Interviewer: The target is a tail assembly chaperone from Acetobacteraceae, possibly a single domain of it.

Target sequence: MADIASFRRNVDAAKAGVIVTTGPEWDNMKLRVRPQNEAFDDALARAKSDLVRQARSEGRLKPREGYEQLPISERQALGNRVCLEQLFVEPVEVTMGGVPVTAAQYRELAQTAEFADLMDAVWAAVEIATSQRRVQVETAKGNSSPPSNDTSNGAALPA

Starting minibinder: MSEERRERIRAAFYRLFLERARSLEAELRRRGYDTSGFEEHYEEWFDEFYAENGGPFLGLFEFLRAKARRLLAR

Modelled complex:
Amino acid sequence: MADIASFRRNVDAAKAGVIVTTGPEWDNMKLRVRPQNEAFDDALARAKSDLVRQARSEGRLKPREGYEQLPISERQALGNRVCLEQLFVEPVEVTMGGVPVTAAQYRELAQTAEFADLMDAVWAAVEIATSQRRVQVETAKGNSSPPSNDTSNGAALPA
Amino acid sequence: MSEERRERIRAAFYRLFLERARSLEAELRRRGYDTSGFEEHYEEWFDEFYAENGGPFLGLFEFLRAKARRLLAR
Repeated sequence: MADIASFRRNVDAAKAGVIVTTGPEWDNMKLRVRPQNEAFDDALARAKSDLVRQARSEGRLKPREGYEQLPISERQALGNRVCLEQLFVEPVEVTMGGVPVTAAQYRELAQTAEFADLMDAVWAAVEIATSQRRVQVETAKGNSSPPSNDTSNGAALPA
Repeated sequence: MSEERRERIRAAFYRLFLERARSLEAELRRRGYDTSGFEEHYEEWFDEFYAENGGPFLGLFEFLRAKARRLLAR
């Protein structure tokens, strides 16, 4: 007797994100973020390709140069934007001058030099959330069977 | 922003980097590789990675895999 409910993926929770406490470095600010996922990877790849094409058309890259030859500041800005679009959901109980900060305000501030620490907080929260998901997946695989080749994320280190 | 806060944030990212590096090391051990001595390199690897990327962990897995492959090839 098979019940297919056990194969249900938690799509709604993945889209809604998880609340992460960032740590004392950010006054234990809470952020709702999503773990890194395929949608983020796809969006980042598209954004990198678009930036490379634009840079080549503007003469900022030679025809044989790629993303890695762009200035670090441009690569960081692109990664930050895609992270905020795909993985950042909202601040949780965060205020500025006693007024609640909206997700839109947080995204705008985090992309300024003045509030670069807010962007760092997002990246930290995303890594924490991503690490927690890895642990949950490994725990779900906690069968006593002989270890199998772990190909989660599709990357295995060659011998 | 004070230099002290920037140093604390850097340290926070190092702790997160270590979690990722140790996860890769554990996976390699499960696959039968000898990862003894890996932890002696983690600070140097972080310094190199952080100098290029700051806080973003884009490409961290590929970076760590390349470093691990170099050590395992010796």

Designer: All structures and binding effects here are computed, not measured.

Interviewer: The first round makes R30Y and G55Y in the binder. R30, in helix 1, has no lasting contact, while loop residue G55 grazes the target's D120 and W123. What happens?

Designer: The pair ranks lower than the starting design. Y55 rests against D120 and Y30 brushes the target's S144, but the binder shifts and its F13 loses W123. A bulky ring replacing glycine may push it out of place, though either substitution could be responsible.

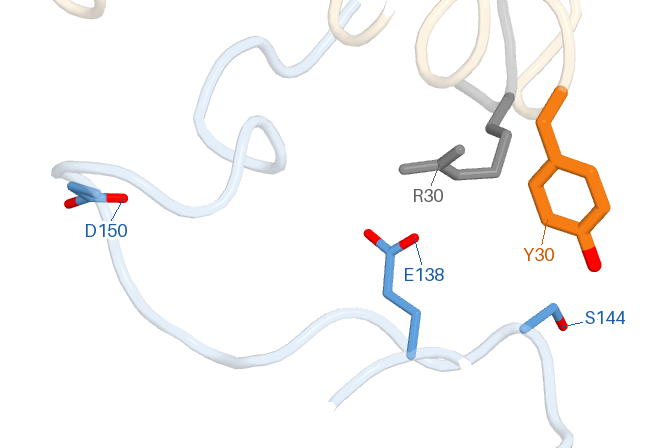
R30Y is shown near target E138, S144 and D150, with the old side chain gray, the new one orange and target residues blue. Throughout, dashed lines are the polar contacts of just the one model drawn; a bond that most other predictions lack is treated as absent in the text.

Interviewer: Next come F13H and P56I. The binder's F13, in helix 1, lies against target D120, W123 and A124, and its loop residue P56 against W123.

Designer: Predicted affinity falls. The binder moves, and H13 meets the target's W26 instead of its former partners. I56 keeps W123 and adds target Q76, and binder S23 gains a hydrogen bond to target R134. Smaller, polar histidine probably covers that patch less well than phenylalanine, but its effect isn't isolated.

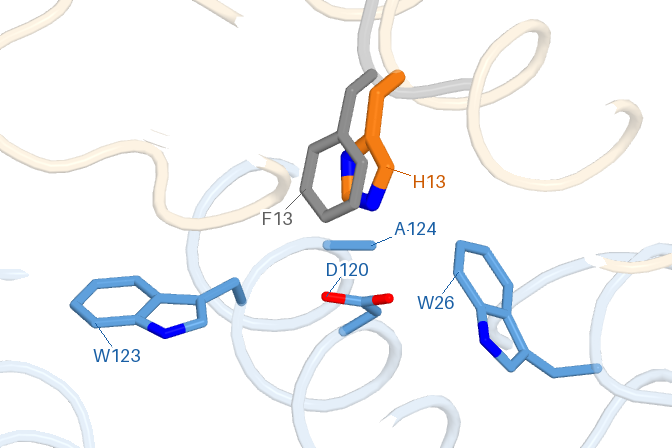
F13H is shown with target W26, D120, W123 and A124.

Interviewer: What about I9Y with E19T, both in helix 1? I9 nestles among the target's W26, D117 and D120, whereas E19 only skims its S131.

Designer: That design ranks far lower, and the prediction cannot place it reliably on the target. With no contacts to read, I can only suspect that tyrosine is too large for the space isoleucine fills.

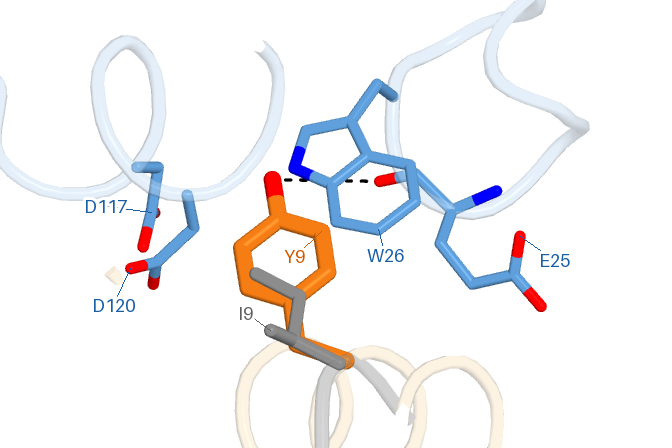
I9Y is shown with target E25, W26, D117 and D120.

Interviewer: Then L16V and R65W. L16, in helix 1, leans on target A124 and E127, and R65, in helix 3, on target L157.

Designer: Together they are predicted to diminish binding sharply, leaving no dependable bound structure. Valine has less reach than leucine and suits helices less well, while tryptophan adds bulk and removes a charge. Either could be the trouble.

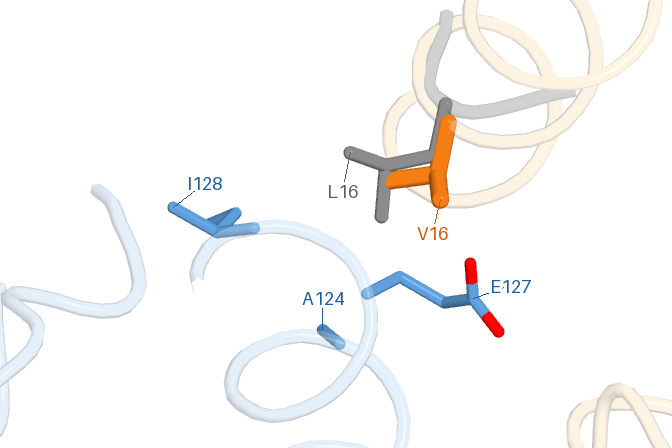
L16V is shown with target A124, E127 and I128.

Interviewer: And F57H alone? That phenylalanine sits in the binder's loop, against the target's E127.

Designer: It comes out behind in the prediction. H57 contacts target Q76 instead, and binder P56 picks up target D120. I infer that the nonpolar ring lies better along the carbon stem of E127 than histidine does.

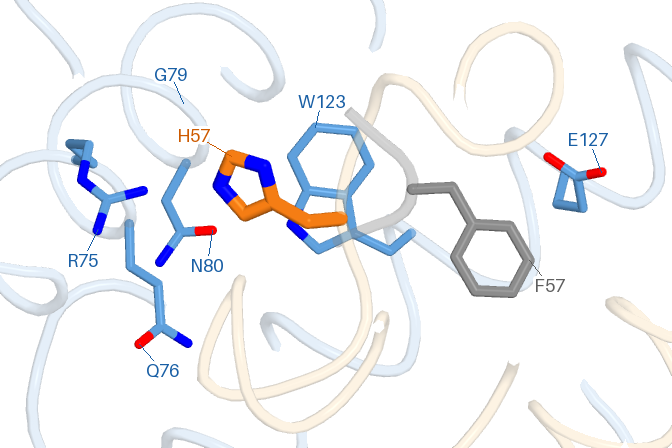
F57H is shown with target R75, Q76, G79, N80, W123 and E127.

Interviewer: Now L58P and F61L. Loop residue L58 touches the target's F40, L44 and W123, and F61, in helix 3, touches its A155.

Designer: The result ranks lower. The binder shifts, P58 retains only W123, and L61 lightly meets target R134, while binder F57 gains W123. Proline restricts the backbone and has no amide hydrogen, which may not suit this loop position, but the pairing leaves that uncertain.

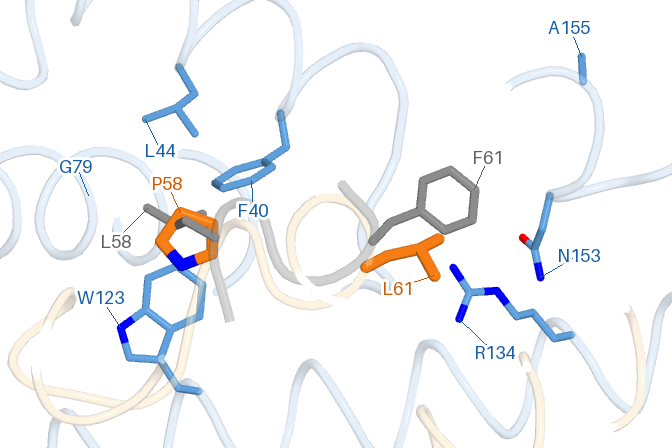
L58P and F61L are shown with target F40, L44, G79, W123, R134, N153 and A155.

Interviewer: How do L16I and E52L fare? L16 has target A124 and E127 as partners, and E52, in helix 2, makes glancing contact with target I72 and Q76.

Designer: Predicted affinity falls steeply, and no trustworthy arrangement emerges. Isoleucine matches leucine in size but, like valine, branches next to the backbone, so shape may matter at 16. Losing the charge at 52 could also contribute.

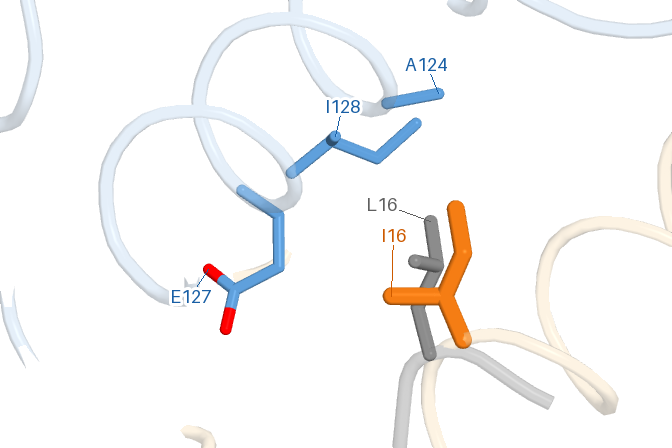
L16I is shown with target A124, E127 and I128.

Interviewer: The next round pairs Y33F with P56G, both in loops. Y33 brushes the target's P158, and P56 rests on its W123.

Designer: This pair ranks higher and becomes the incumbent, the design we now build on. The binder resettles, with F33 making no persistent contact and G56 only grazing W123, so the new side chains' contacts don't explain the gain. Glycine may let the loop relax in a way that proline and isoleucine cannot, though Y33F may share the credit.

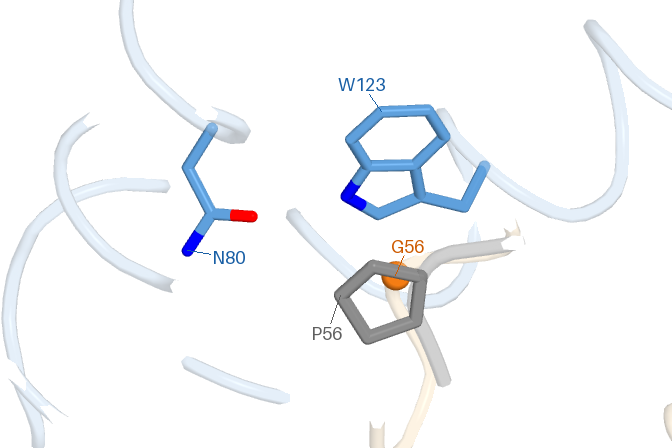
P56G is shown with target N80 and W123.

Interviewer: On that incumbent, take I9Y with R20D. I9 still meets target W26, D117 and D120. R20, also in helix 1, forms a salt bridge with target E127 and lies against the similarly charged R134.

Designer: They come out far behind in the prediction, without a credible docked structure. Aspartate would turn the attraction to E127 into repulsion, but I9Y has already appeared in one such collapse, so I can't single out the charge reversal.

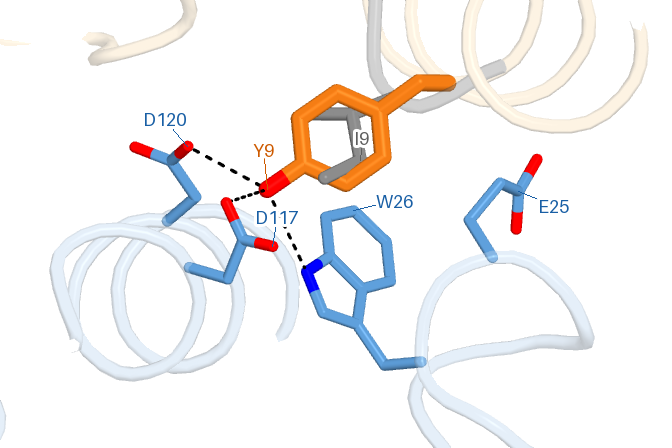
I9Y is shown with target E25, W26, D117 and D120.

Interviewer: What does I9F do by itself, at that same site beside the target's W26, D117 and D120?

Designer: It is predicted to diminish binding greatly, and again the binder's placement is unresolved. Here a single substitution suffices, with no hydroxyl involved. The site probably has room for a compact aliphatic side chain but not an aromatic ring, which fits both tyrosine rounds.

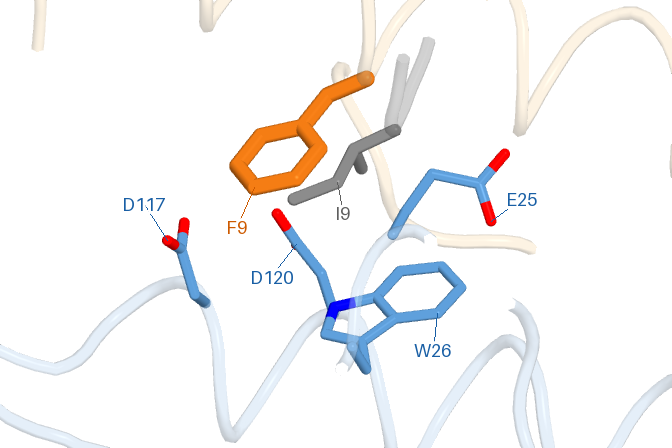
I9F is shown with target E25, W26, D117 and D120.

Interviewer: And G55S, at the loop glycine that skims target D120 and W123?

Designer: Predicted affinity is essentially unchanged, so the incumbent keeps its glycine. S55 touches D120 and hydrogen bonds to it. A small side chain seems to be tolerated, but an exposed hydrogen bond may do little more than replace one with water.

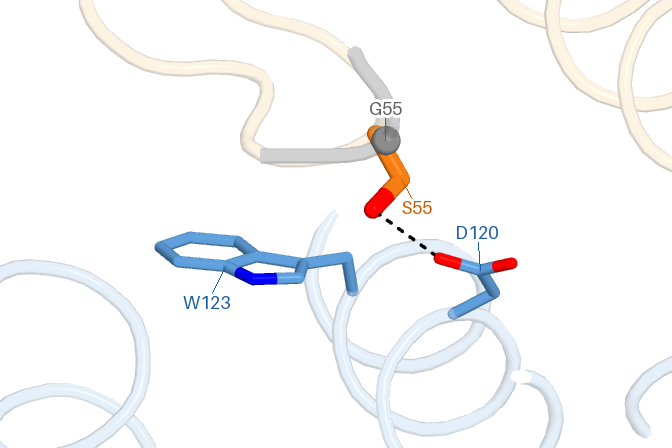
G55S is shown with target D120 and W123.

Interviewer: Now L16I comes with E19D. L16 sits against the target's A124 and E127, and E19 just reaches its S131.

Designer: The design ranks far lower, with no reliable binding position. Every replacement of L16 so far has gone this way despite different companions, which suggests that leucine's shape matters. Still, none stands alone, and aspartate both shortens position 19 and favors helices less than glutamate.

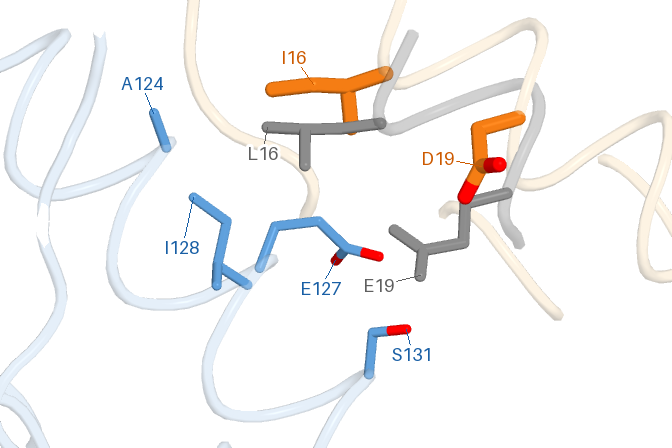
L16I and E19D are shown with target A124, E127, I128 and S131.

Interviewer: What of G59D with F61L? In the incumbent, neither G59 in the loop nor F61 in helix 3 keeps steady contact with the target.

Designer: They are predicted to boost binding, and both carry forward. D59 forms a salt bridge with the target's K48, while L61 stays clear of the target. Binder L58 gains target G79, and binder R5 loses a hydrogen bond to the backbone of target E25. The new charge pair is the likeliest reason, although F61L could help indirectly.

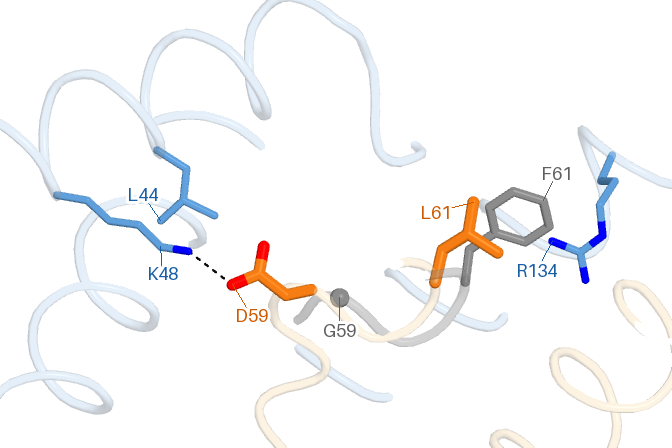
G59D and F61L are shown with target L44, K48 and R134.

Interviewer: Next are R5K and A12D in helix 1. R5 lightly touches target E25 and D117, and A12 tucks against target E25 and W26.

Designer: Predicted affinity drops heavily, and the complex is too uncertain to read. Lysine preserves the charge at 5, so I suspect A12D more. It would press a carboxylate against acidic E25 and the ring of W26.

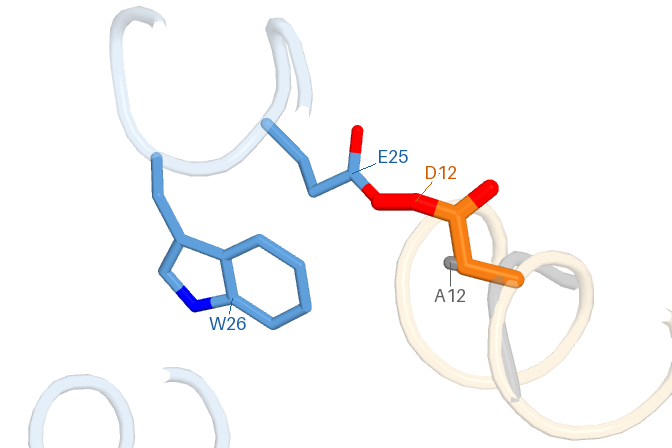
A12D is shown with target E25 and W26.

Interviewer: Suppose A12S is combined with D59G. A12 has those same target neighbors, E25 and W26, and D59 holds the salt bridge to K48.

Designer: That comes out well behind in the prediction, a large loss. S12 hydrogen bonds to E25 but leaves W26, and G59 loses K48. Binder I9 gains E25, while binder E19, E52 and L58 lose their links to target S131, Q76 and G79, respectively. Both the missing salt bridge and a polar group beside W26 plausibly cost something, and I can't separate them.

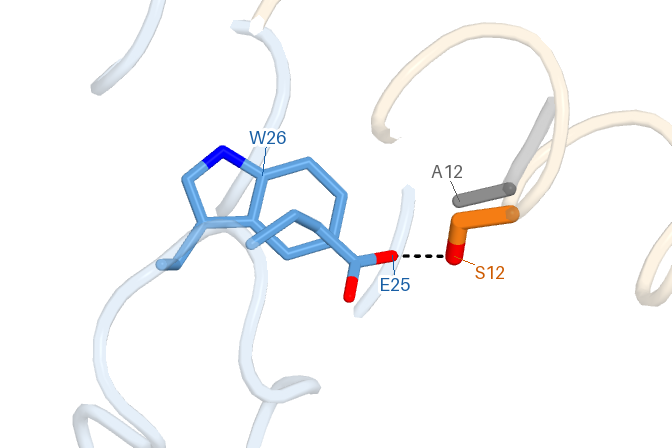
A12S is shown with target E25 and W26.

Interviewer: And L58G alone? In the incumbent, this loop leucine lies against the target's L44, G79 and W123.

Designer: It ranks far higher and becomes the incumbent. G58 gives up the leucine's contacts and makes a backbone hydrogen bond to the target's Q36. Glycine may let the loop bend into a shape that leucine or rigid proline hinders. The leucine's nonpolar contacts appear to be worth less than that fit.

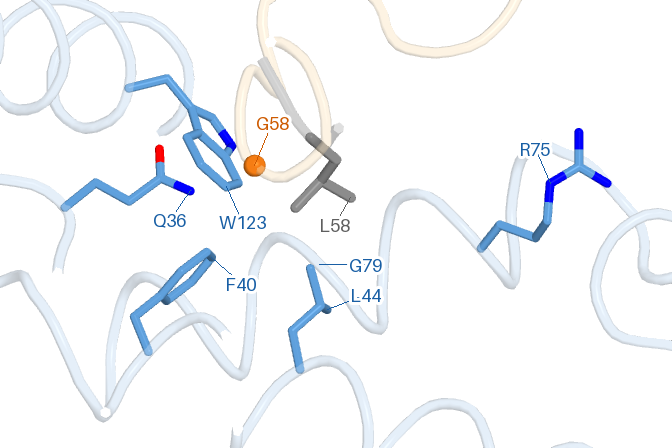
L58G is shown with target Q36, F40, L44, R75, G79 and W123.

Interviewer: Which design is best overall?

Designer: That one, carrying Y33F, P56G, L58G, G59D and F61L. It ranks far higher than the start, and its interface is predicted with confidence.

Final sequence: MSEERRERIRAAFYRLFLERARSLEAELRRRGFDTSGFEEHYEEWFDEFYAENGGGFGDLLEFLRAKARRLLAR

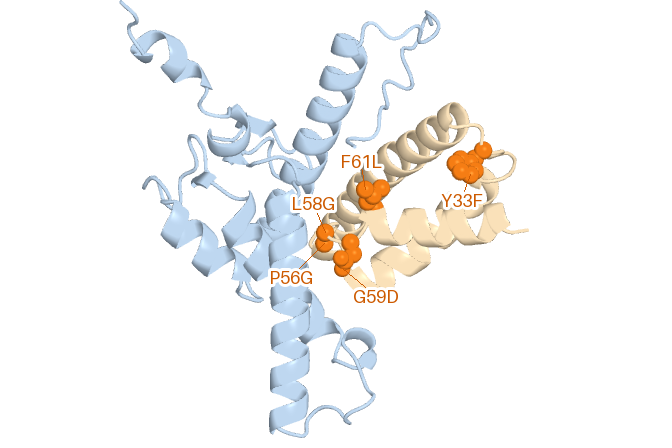
The final complex is shown with the target pale blue, the binder pale orange and side chains that differ from the start as orange spheres.

Interviewer: So what does this target want from a binder?

Designer: The predictions favor keeping the nonpolar face of helix 1. That means compact I9 by the target's W26, D117 and D120, small A12 by E25 and W26, aromatic F13 across W26, D120, W123 and A124, and L16 on A124 and E127.

Polar contacts surround that face in the final model. Binder R5, R15 and R20 pair with target D117, E25 and E127, respectively, while binder E19 and S23 hydrogen bond to target S131 and R134. From helix 2, E52 pairs with target R75 and makes a backbone hydrogen bond to Q76.

In the binder's loop, the predictions favor a small residue at 55, glycine at 56 and 58, phenylalanine at 57 against target E127, and aspartate at 59 facing target K48. They disfavor an aromatic ring at 9 and histidine at 57. Less certainly, since these appear only in pairs, they disfavor polar residues at 12 or 13, valine or isoleucine at 16, an acid at 20, bulk at 55 and proline at 58.